Interviewer: We start with a nanobody against a bacterial DUF4365 domain-containing protein.

The target is: MRHQYSVTQTFQVAHHATRELCAWLWTRPETIDVHSVEDDPAYQKLDVDLLWSTEKASYQVEIKADRLGHRTGNLFFETISNKEKQTPGCFLYTSAHLFFYYFTESRKLYILPMPATRTWFLSRLDQFPERETTTPIPGGYYTTVGRLVSLALLCQEVKGLHIVTIPKGLVF

The starting binder is: QVQLVESGGGLVQAGGSLRLSCAASGFTSRPYTMAWYRQAPGKEREWVAAIIHINGKTKYADSVKGRFTISRDNAKNTVYLQMNSLKPEDTAVYYCYVNEDPRYWGQGTQVTVSA

Modelled complex:
């Protein structure tokens, strides 16, 4: 049987991840407010999924959910989100201050400071293999282009990142 | 649909007190945060105080701790900001904020603290 990643299933995974990460942020002692903007057109243009306000600062946050990175030891940084429509990759163009890369199977969240992580990525770009992935849609598919980035290298070289295991069963 | 109306601003001398009110209507049942923000001319809007509804905690910016108190009257759907020991640097337009998903902002009320 063919394993299917429909556009509907892709949105469901992303939406569930956002709800889990919002619930986790509400458990942080520094949090004063959390607000999902994933359906707000103004923030979609900025590639921002949620707003996290703390006592010291407010953060715009972009979220990437990844089902397979734990097993491969890689992150997938998108450079082109939709090749057929020429939509830029969220990692390259997000206005977010923090990029939440969330491995949903292992429940490991990598909190990546922006733009420092992007600057590091671009400085080493030729070291990262390019890959394409496809998502089925009615009447066709769309293609995402990105680079495979070693988790070990990222953790060794990107300063200011944080790694958190997201508890199961957070309720809100 | 949510309507936020601030009141209680005005002119006061340094060392004085004011109490701001934010009357809220049109709420459903689940605000996440009720807060006060302020914006001085030429500066970015900054957070002042919050009530986090889901756990009942109050939080304050460092610049106002010990001087300002946020409180809530659930029966009236009203949030208050008691401001004591006011300083000229507290001069700003004060905005009521509610996050009920979506977020709502009031129109603002001017607070002016003279030396």
């Amino acid at each position: 049987m063919r394993h299917q990643y429909s556009v509907t299933q892709t949105f469901q995974v992303a939406h569930h991840a956002t709800r889990e990460l919002c619930a986790w942020l509400w458990t942080r002692p520094e949090t004063i407010d959390v607000h999902s903007v994933e359906d707000d057109p103004a923030y979609q243009k900025l590639d921002v999924d949620l707003l996290w306000s703390t006592e010291k600062a407010s953060y715009q946050v972009e979220i990437k959910a990844d089902r397979l990175g734990h097993r491969t030891g890689n992150l997938f940084f998108e450079t082109i989100s939709n090749k057929e429509k020429q939509t830029p990759g969220c990692f390259l163009y997000t206005s977010a201050h923090l990029f939440f890369y969330y491995f949903t199977e292992s429940r490991k969240l990598y909190i990546l400071p922006m733009p420092a992580t992007r600057t590091w990525f671009l400085s080493r770009l030729d070291q990262f293999p390019e890959r394409e992935t496809t998502t089925p849609i009615p009447g066709g598919y769309y293609t995402t282009v990105g680079r495979l980035v070693s988790l070990a290298l990222l953790c060794q070289e990107v300063k200011g990142l944080h790694i958190v295991t997201i508890p199961k069963g957070l309720v809100f | 649909q949510v309507q936020l109306v601030e009141s209680g601003g005005g002119l006061v001398q340094a060392g004085g007190s004011l109490r701001l009110s934010c009357a809220a209507s049109g709420f459903t049942s689940r605000p996440y945060t009720m807060a006060w923000y302020r914006q001085a001319p030429g500066k970015e809007r900054e957070w002042v105080a919050a009530i986090i509804h889901i756990n009942g905690k109050t939080k304050y910016a460092d610049s106002v701790k010990g001087r300002f108190t946020i409180s809530r009257d659930n029966a009236k759907n009203t949030v208050y900001l008691q401001m004591n020991s006011l300083k000229p640097e507290d001069t700003a337009v004060y905005y009521c904020y509610v996050n009920e998903d979506p977020r709502y902002w009031g129109q603002g009320t001017q607070v002016t603290v003279s030396a």

How does it sit?

Designer: All structures and outcomes here are computed, and none is measured. Numbering is sequential along each chain, not by an antibody scheme.

The binder covers a patch of strands and neighbouring loops and helices. Its Thr33 in CDR1, and Tyr97 and Asn99 in CDR3, hydrogen-bond to target Asp33. Binder Tyr32 and Ile54 lie against target Trp26, while binder Trp47 and Ile52 cover target Ile32. Binder Lys59 forms a salt bridge with target Glu55, and binder Arg103 rests on target His35.

Interviewer: The first step puts alanine in place of the binder's Pro102, in CDR3. What happens?

Designer: It ranks better and becomes the current lead. Both side chains only graze target His35, but binder Asn99 gains a hydrogen bond to that histidine. Removing proline's backbone constraint may let the loop settle more favorably.

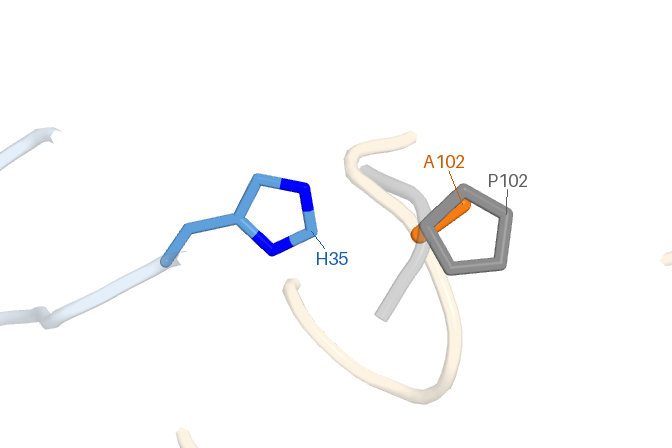
Alanine in place of binder Pro102 near target His35, with the old side chain gray, the new one orange and the target blue. These views use one predicted model apiece and draw its polar contacts as dashes; the description keeps to bonds found in a majority of the models.

Interviewer: What about arginine in place of Ile52, leucine in place of Ile54 and serine in place of Tyr97?

Designer: That ranks far worse, with no reliable placement on the target. In the current lead, those CDR2 isoleucines cover target Trp26, Ile32 and Phe172, and the tyrosine bonds to target Asp33. A charge on that nonpolar patch or the loss of the tyrosine's reach could hurt, but the changes cannot be separated.

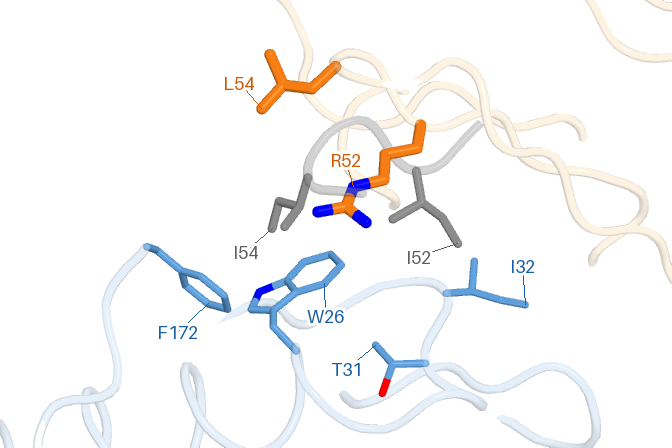
Arginine and leucine in place of binder Ile52 and Ile54, overlaid on the earlier pose with target Trp26, Thr31, Ile32 and Phe172.

Interviewer: And phenylalanine in place of Asn99?

Designer: The design ranks far worse, and its position becomes uncertain. The asparagine hydrogen-bonds to target Asp33, His35 and the backbone of Val34. A phenyl ring cannot replace those bonds and may be too bulky there.

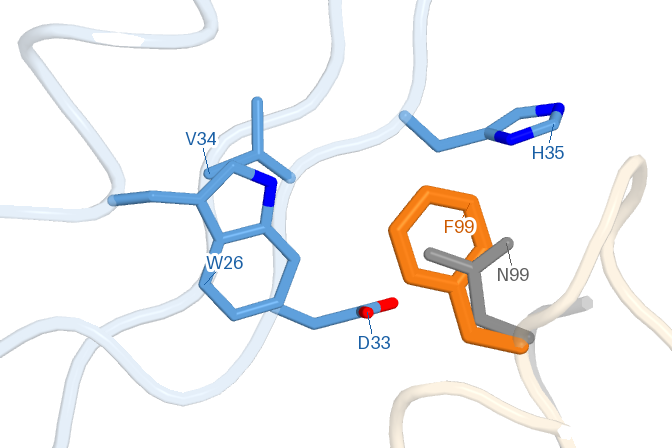
Phenylalanine in place of binder Asn99, overlaid on the earlier pose with target Trp26, Asp33, Val34 and His35.

Interviewer: How does valine in place of Arg103, in CDR3, fare?

Designer: It is predicted to bind more weakly. Arginine lies along target His35 and Leu51 and hydrogen-bonds to target Tyr43. Valine keeps only the histidine contact, presumably because it is too short. A new contact between binder Thr33 and target Ile32 does not compensate.

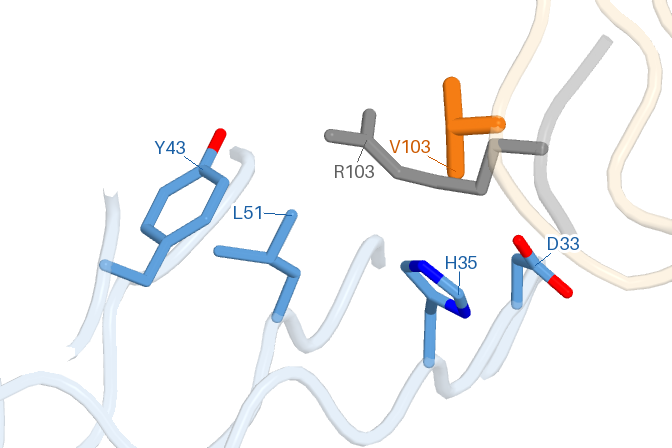
Valine in place of binder Arg103, with target Asp33, His35, Tyr43 and Leu51.

Interviewer: Suppose we have tryptophan in place of Tyr32, leucine in place of Ile52 and serine in place of Tyr97?

Designer: The combination ranks far worse and has no dependable binding pose. It alters residues that touch target Trp26, Ile32 and Asp33 all at once. Serine at binder position 97 also appears in the earlier combination, which makes it a suspect, though neither step isolates it.

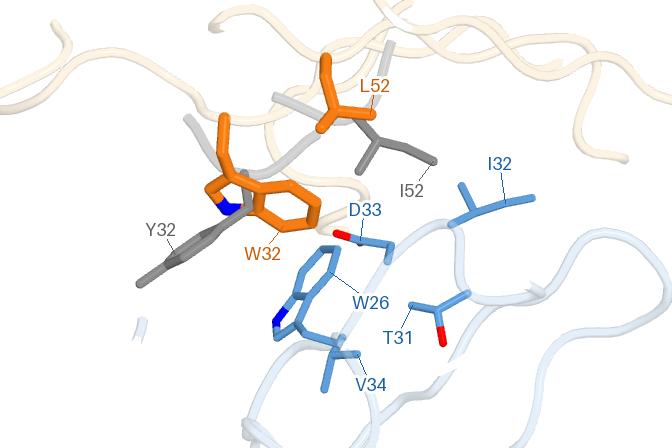
Tryptophan and leucine in place of binder Tyr32 and Ile52, overlaid on the earlier pose with target Trp26 and Thr31 through Val34.

Interviewer: What does valine in place of Ala50, in CDR2, do?

Designer: It is predicted to bind more tightly and is carried forward. Alanine makes no lasting contact, whereas valine reaches target Ile32, probably filling a small nonpolar gap. Meanwhile, binder Thr33 loses its hydrogen bond to that residue's backbone and comes against target Trp26.

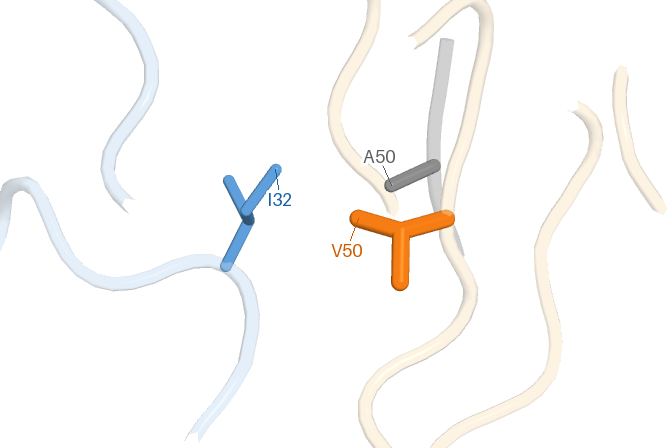
Valine in place of binder Ala50, with target Ile32.

Interviewer: And tryptophan in place of Tyr97?

Designer: It ranks far worse, and the binder cannot be placed with confidence. Tyrosine both leans on target Asp33 and hydrogen-bonds to it. Tryptophan is wider and carries its hydrogen-bond donor elsewhere, so it probably cannot reproduce that geometry.

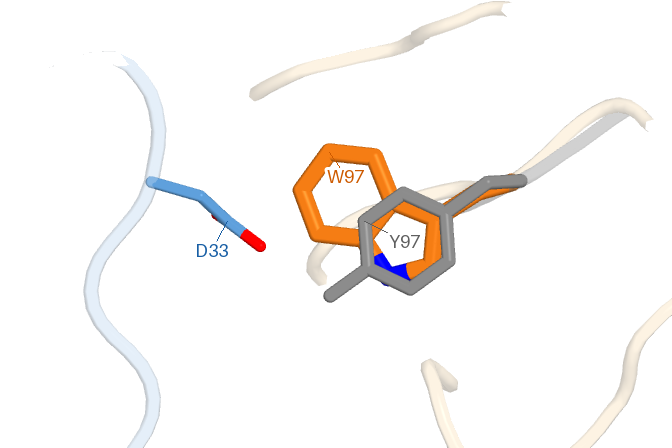
Tryptophan in place of binder Tyr97, overlaid on the earlier pose with target Asp33.

Interviewer: What comes of glutamine in place of Ile52?

Designer: This ranks better and joins the current lead. Glutamine keeps isoleucine's contact with target Trp26 and adds hydrogen bonds to the backbone of target Thr31 and Ile32. Its methylene groups can lie against a ring while its amide pairs with exposed backbone. That apparently outweighs the packing lost between binder Thr33 and target Trp26, and between binder Lys59 and target Glu55.

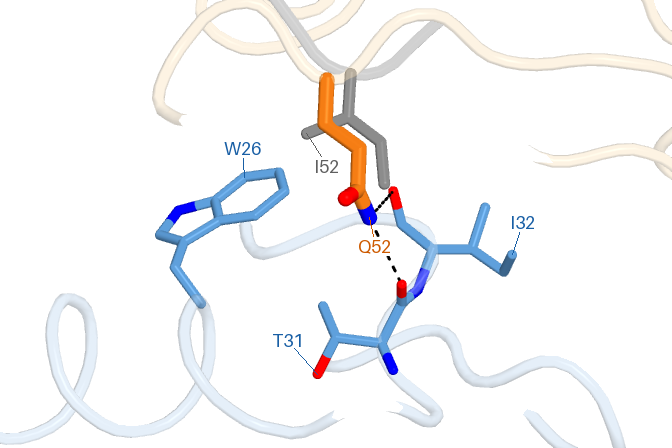
Glutamine in place of binder Ile52, with target Trp26, Thr31 and Ile32.

Interviewer: How about asparagine in place of Thr33?

Designer: The result ranks far worse, with no trustworthy pose. Threonine sits against target Asp33 and hydrogen-bonds to it. Asparagine is polar too, so the position probably depends on threonine's compact, branched shape and the placement of its hydroxyl.

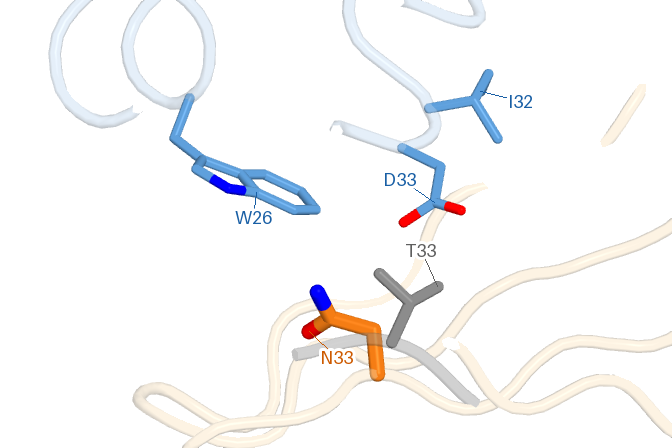
Asparagine in place of binder Thr33, overlaid on the earlier pose with target Trp26, Ile32 and Asp33.

Interviewer: This step has glutamate in place of Arg30 in CDR1, with leucine in place of His53 and isoleucine in place of Thr58 in CDR2. How does it compare?

Designer: It ranks better, and all three changes stay. None of these positions touches the target steadily, before or after, so the contacts do not explain the gain, and no single change can take the credit.

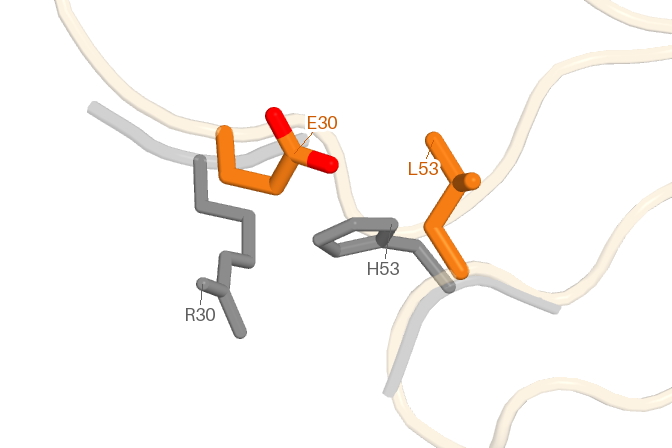
Glutamate and leucine in place of binder Arg30 and His53, with no target residue close enough to draw.

Interviewer: What happens with aspartate in place of Arg103?

Designer: It ranks far worse, and no convincing complex emerges. Aspartate lacks the length that lets arginine span target His35, Leu51 and Tyr43. It also brings negative charge toward a site containing target Asp33, which may be why it costs more than valine does.

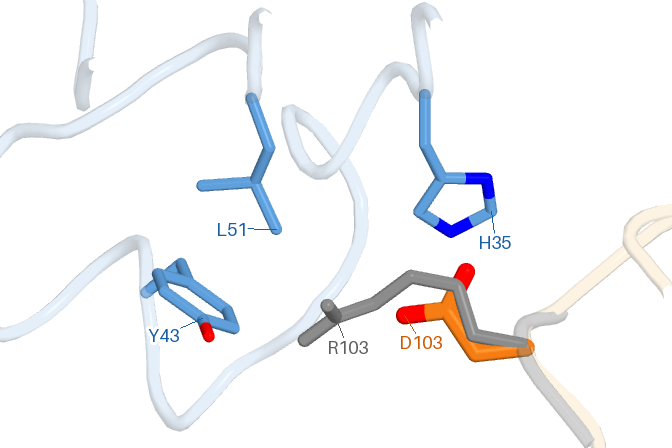
Aspartate in place of binder Arg103, overlaid on the earlier pose with target His35, Tyr43 and Leu51.

Interviewer: And aspartate in place of Asn55, in CDR2?

Designer: That is predicted to bind more weakly. Asparagine brushes target Trp26, while aspartate holds no steady contact. So small a loss explains little, though a charge may be unwelcome beside that aromatic surface.

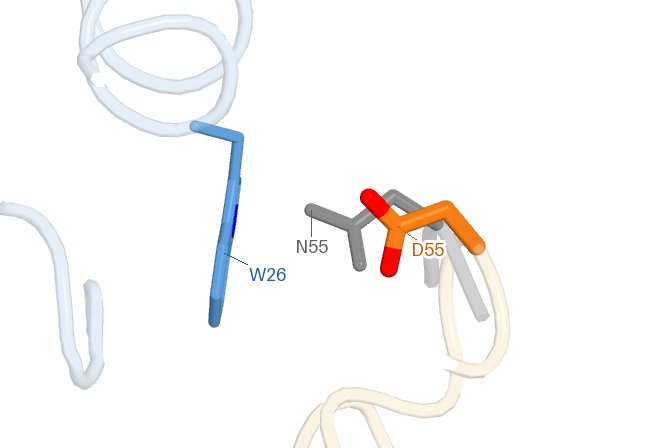
Aspartate in place of binder Asn55, with target Trp26.

Interviewer: What about glutamine in place of Thr33, serine in place of Asn99 and glutamine in place of Asp101?

Designer: Together they rank far worse. Binder Gln33 keeps the bond to target Asp33 and adds contact with target Trp26 and a bond to the backbone of target Ile32. But binder Ser99 only skims target Asp33 and Val34, losing the asparagine's hydrogen bonds. Position 101, in CDR3, grazes target His35 either way.

Binder Arg103 also lets go of target Tyr43 and Leu51, and binder Trp47 loses a bond to the backbone of target Glu55. The losses plausibly outweigh the gains, though no one change is isolated.

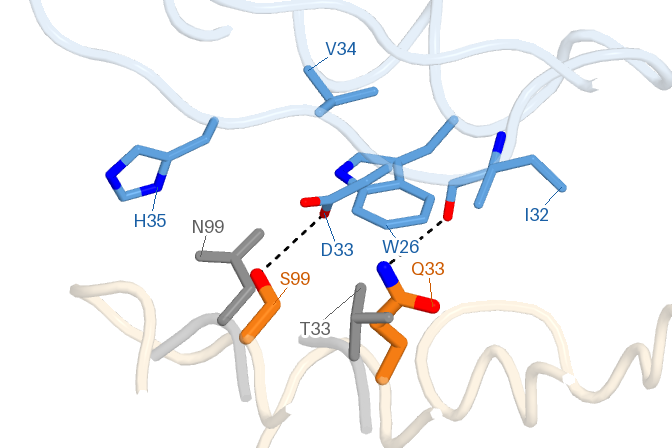
Glutamine and serine in place of binder Thr33 and Asn99, with target Trp26 and Ile32 through His35.

Interviewer: How does valine in place of Ile54 do?

Designer: It ranks about the same, so the current lead keeps isoleucine. Both residues rest against target Trp26 and Phe172, suggesting that the extra carbon adds little.

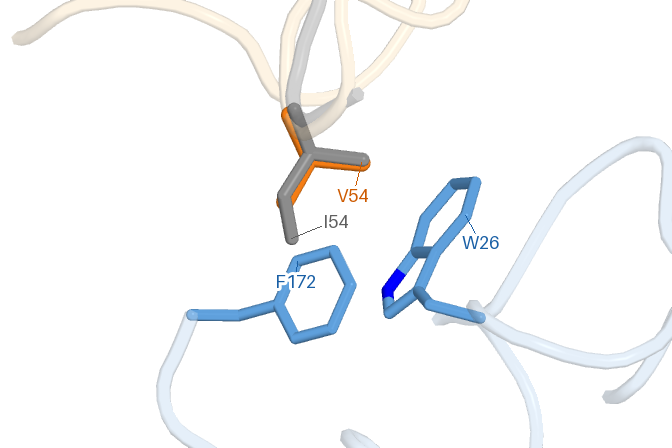
Valine in place of binder Ile54, with target Trp26 and Phe172.

Interviewer: And phenylalanine in place of Asn55?

Designer: It ranks far worse. The ring settles against target Trp26 and Phe172, where asparagine only brushes the tryptophan, so the contacts do not account for the result. More contact need not mean tighter predicted binding.

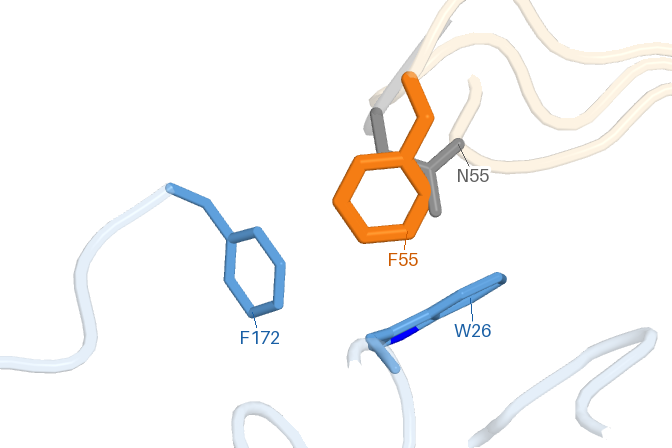
Phenylalanine in place of binder Asn55, with target Trp26 and Phe172.

Interviewer: What of leucine in place of Tyr32, leucine in place of Asn99 and serine in place of Asp101?

Designer: This variant ranks worse. Binder Leu32 still meets target Trp26, and binder Ser101 turns a glancing contact with target His35 into a backbone hydrogen bond. Binder Leu99 stays against target Asp33 and His35 but loses the amide's hydrogen bonds, and binder Arg103 loses its bond to target Tyr43. Those polar losses are a likely cause, although the changes come together.

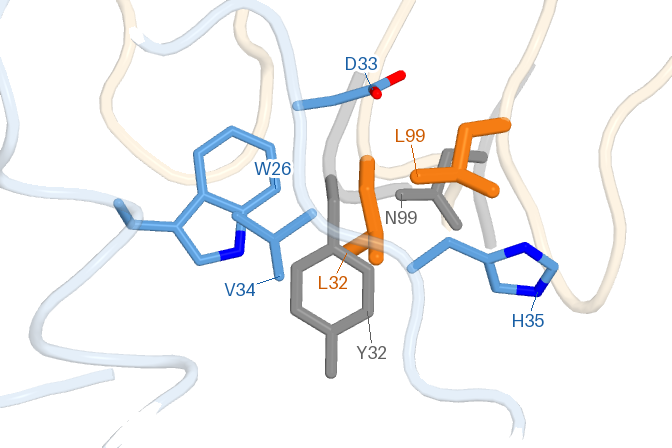
Leucines in place of binder Asn99 and Tyr32, with target Trp26, Asp33, Val34 and His35.

Interviewer: Which design comes out best overall?

Designer: The one carrying Glu30, Val50, Gln52, Leu53, Ile58 and Ala102. It ranks far better than the start, and its interface is predicted with confidence.

Its sequence is: QVQLVESGGGLVQAGGSLRLSCAASGFTSEPYTMAWYRQAPGKEREWVAVIQLINGKIKYADSVKGRFTISRDNAKNTVYLQMNSLKPEDTAVYYCYVNEDARYWGQGTQVTVSA

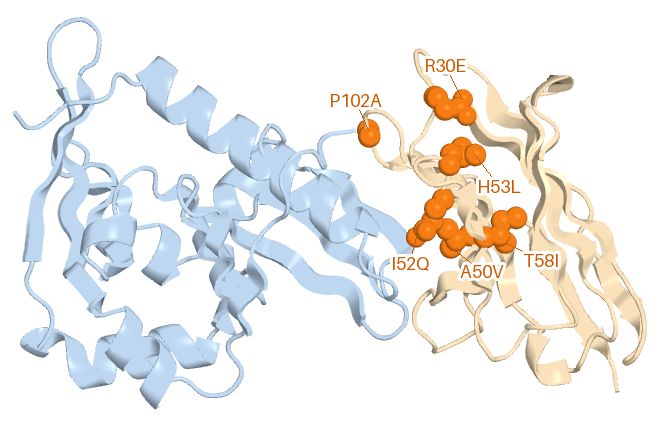
The whole final complex, with the target pale blue, the binder pale orange and side chains that differ from the start as orange spheres.

Interviewer: So what does this target want from a binder?

Designer: The predictions favor precisely placed hydrogen bonds around target Asp33 and His35. On the binder, that means a compact hydroxyl at Thr33, a far-reaching one at Tyr97 and an amide at Asn99. They also favor the long, positive Arg103 reaching target Tyr43 and Leu51, with alanine rather than proline just before it.

Beside that polar centre, they favor nonpolar cover, from binder Trp47 and Val50 on target Ile32, and from binder Tyr32 and an isoleucine or valine at 54 on target Trp26. Binder Gln52 and Lys59 supply long polar side chains that bond to the target's backbone, and the lysine also pairs with target Glu55.

They disfavor replacing the binder's residues around target Asp33, even with similar chemistry, shortening its Arg103 or reversing that charge, and putting aspartate or phenylalanine at its position 55.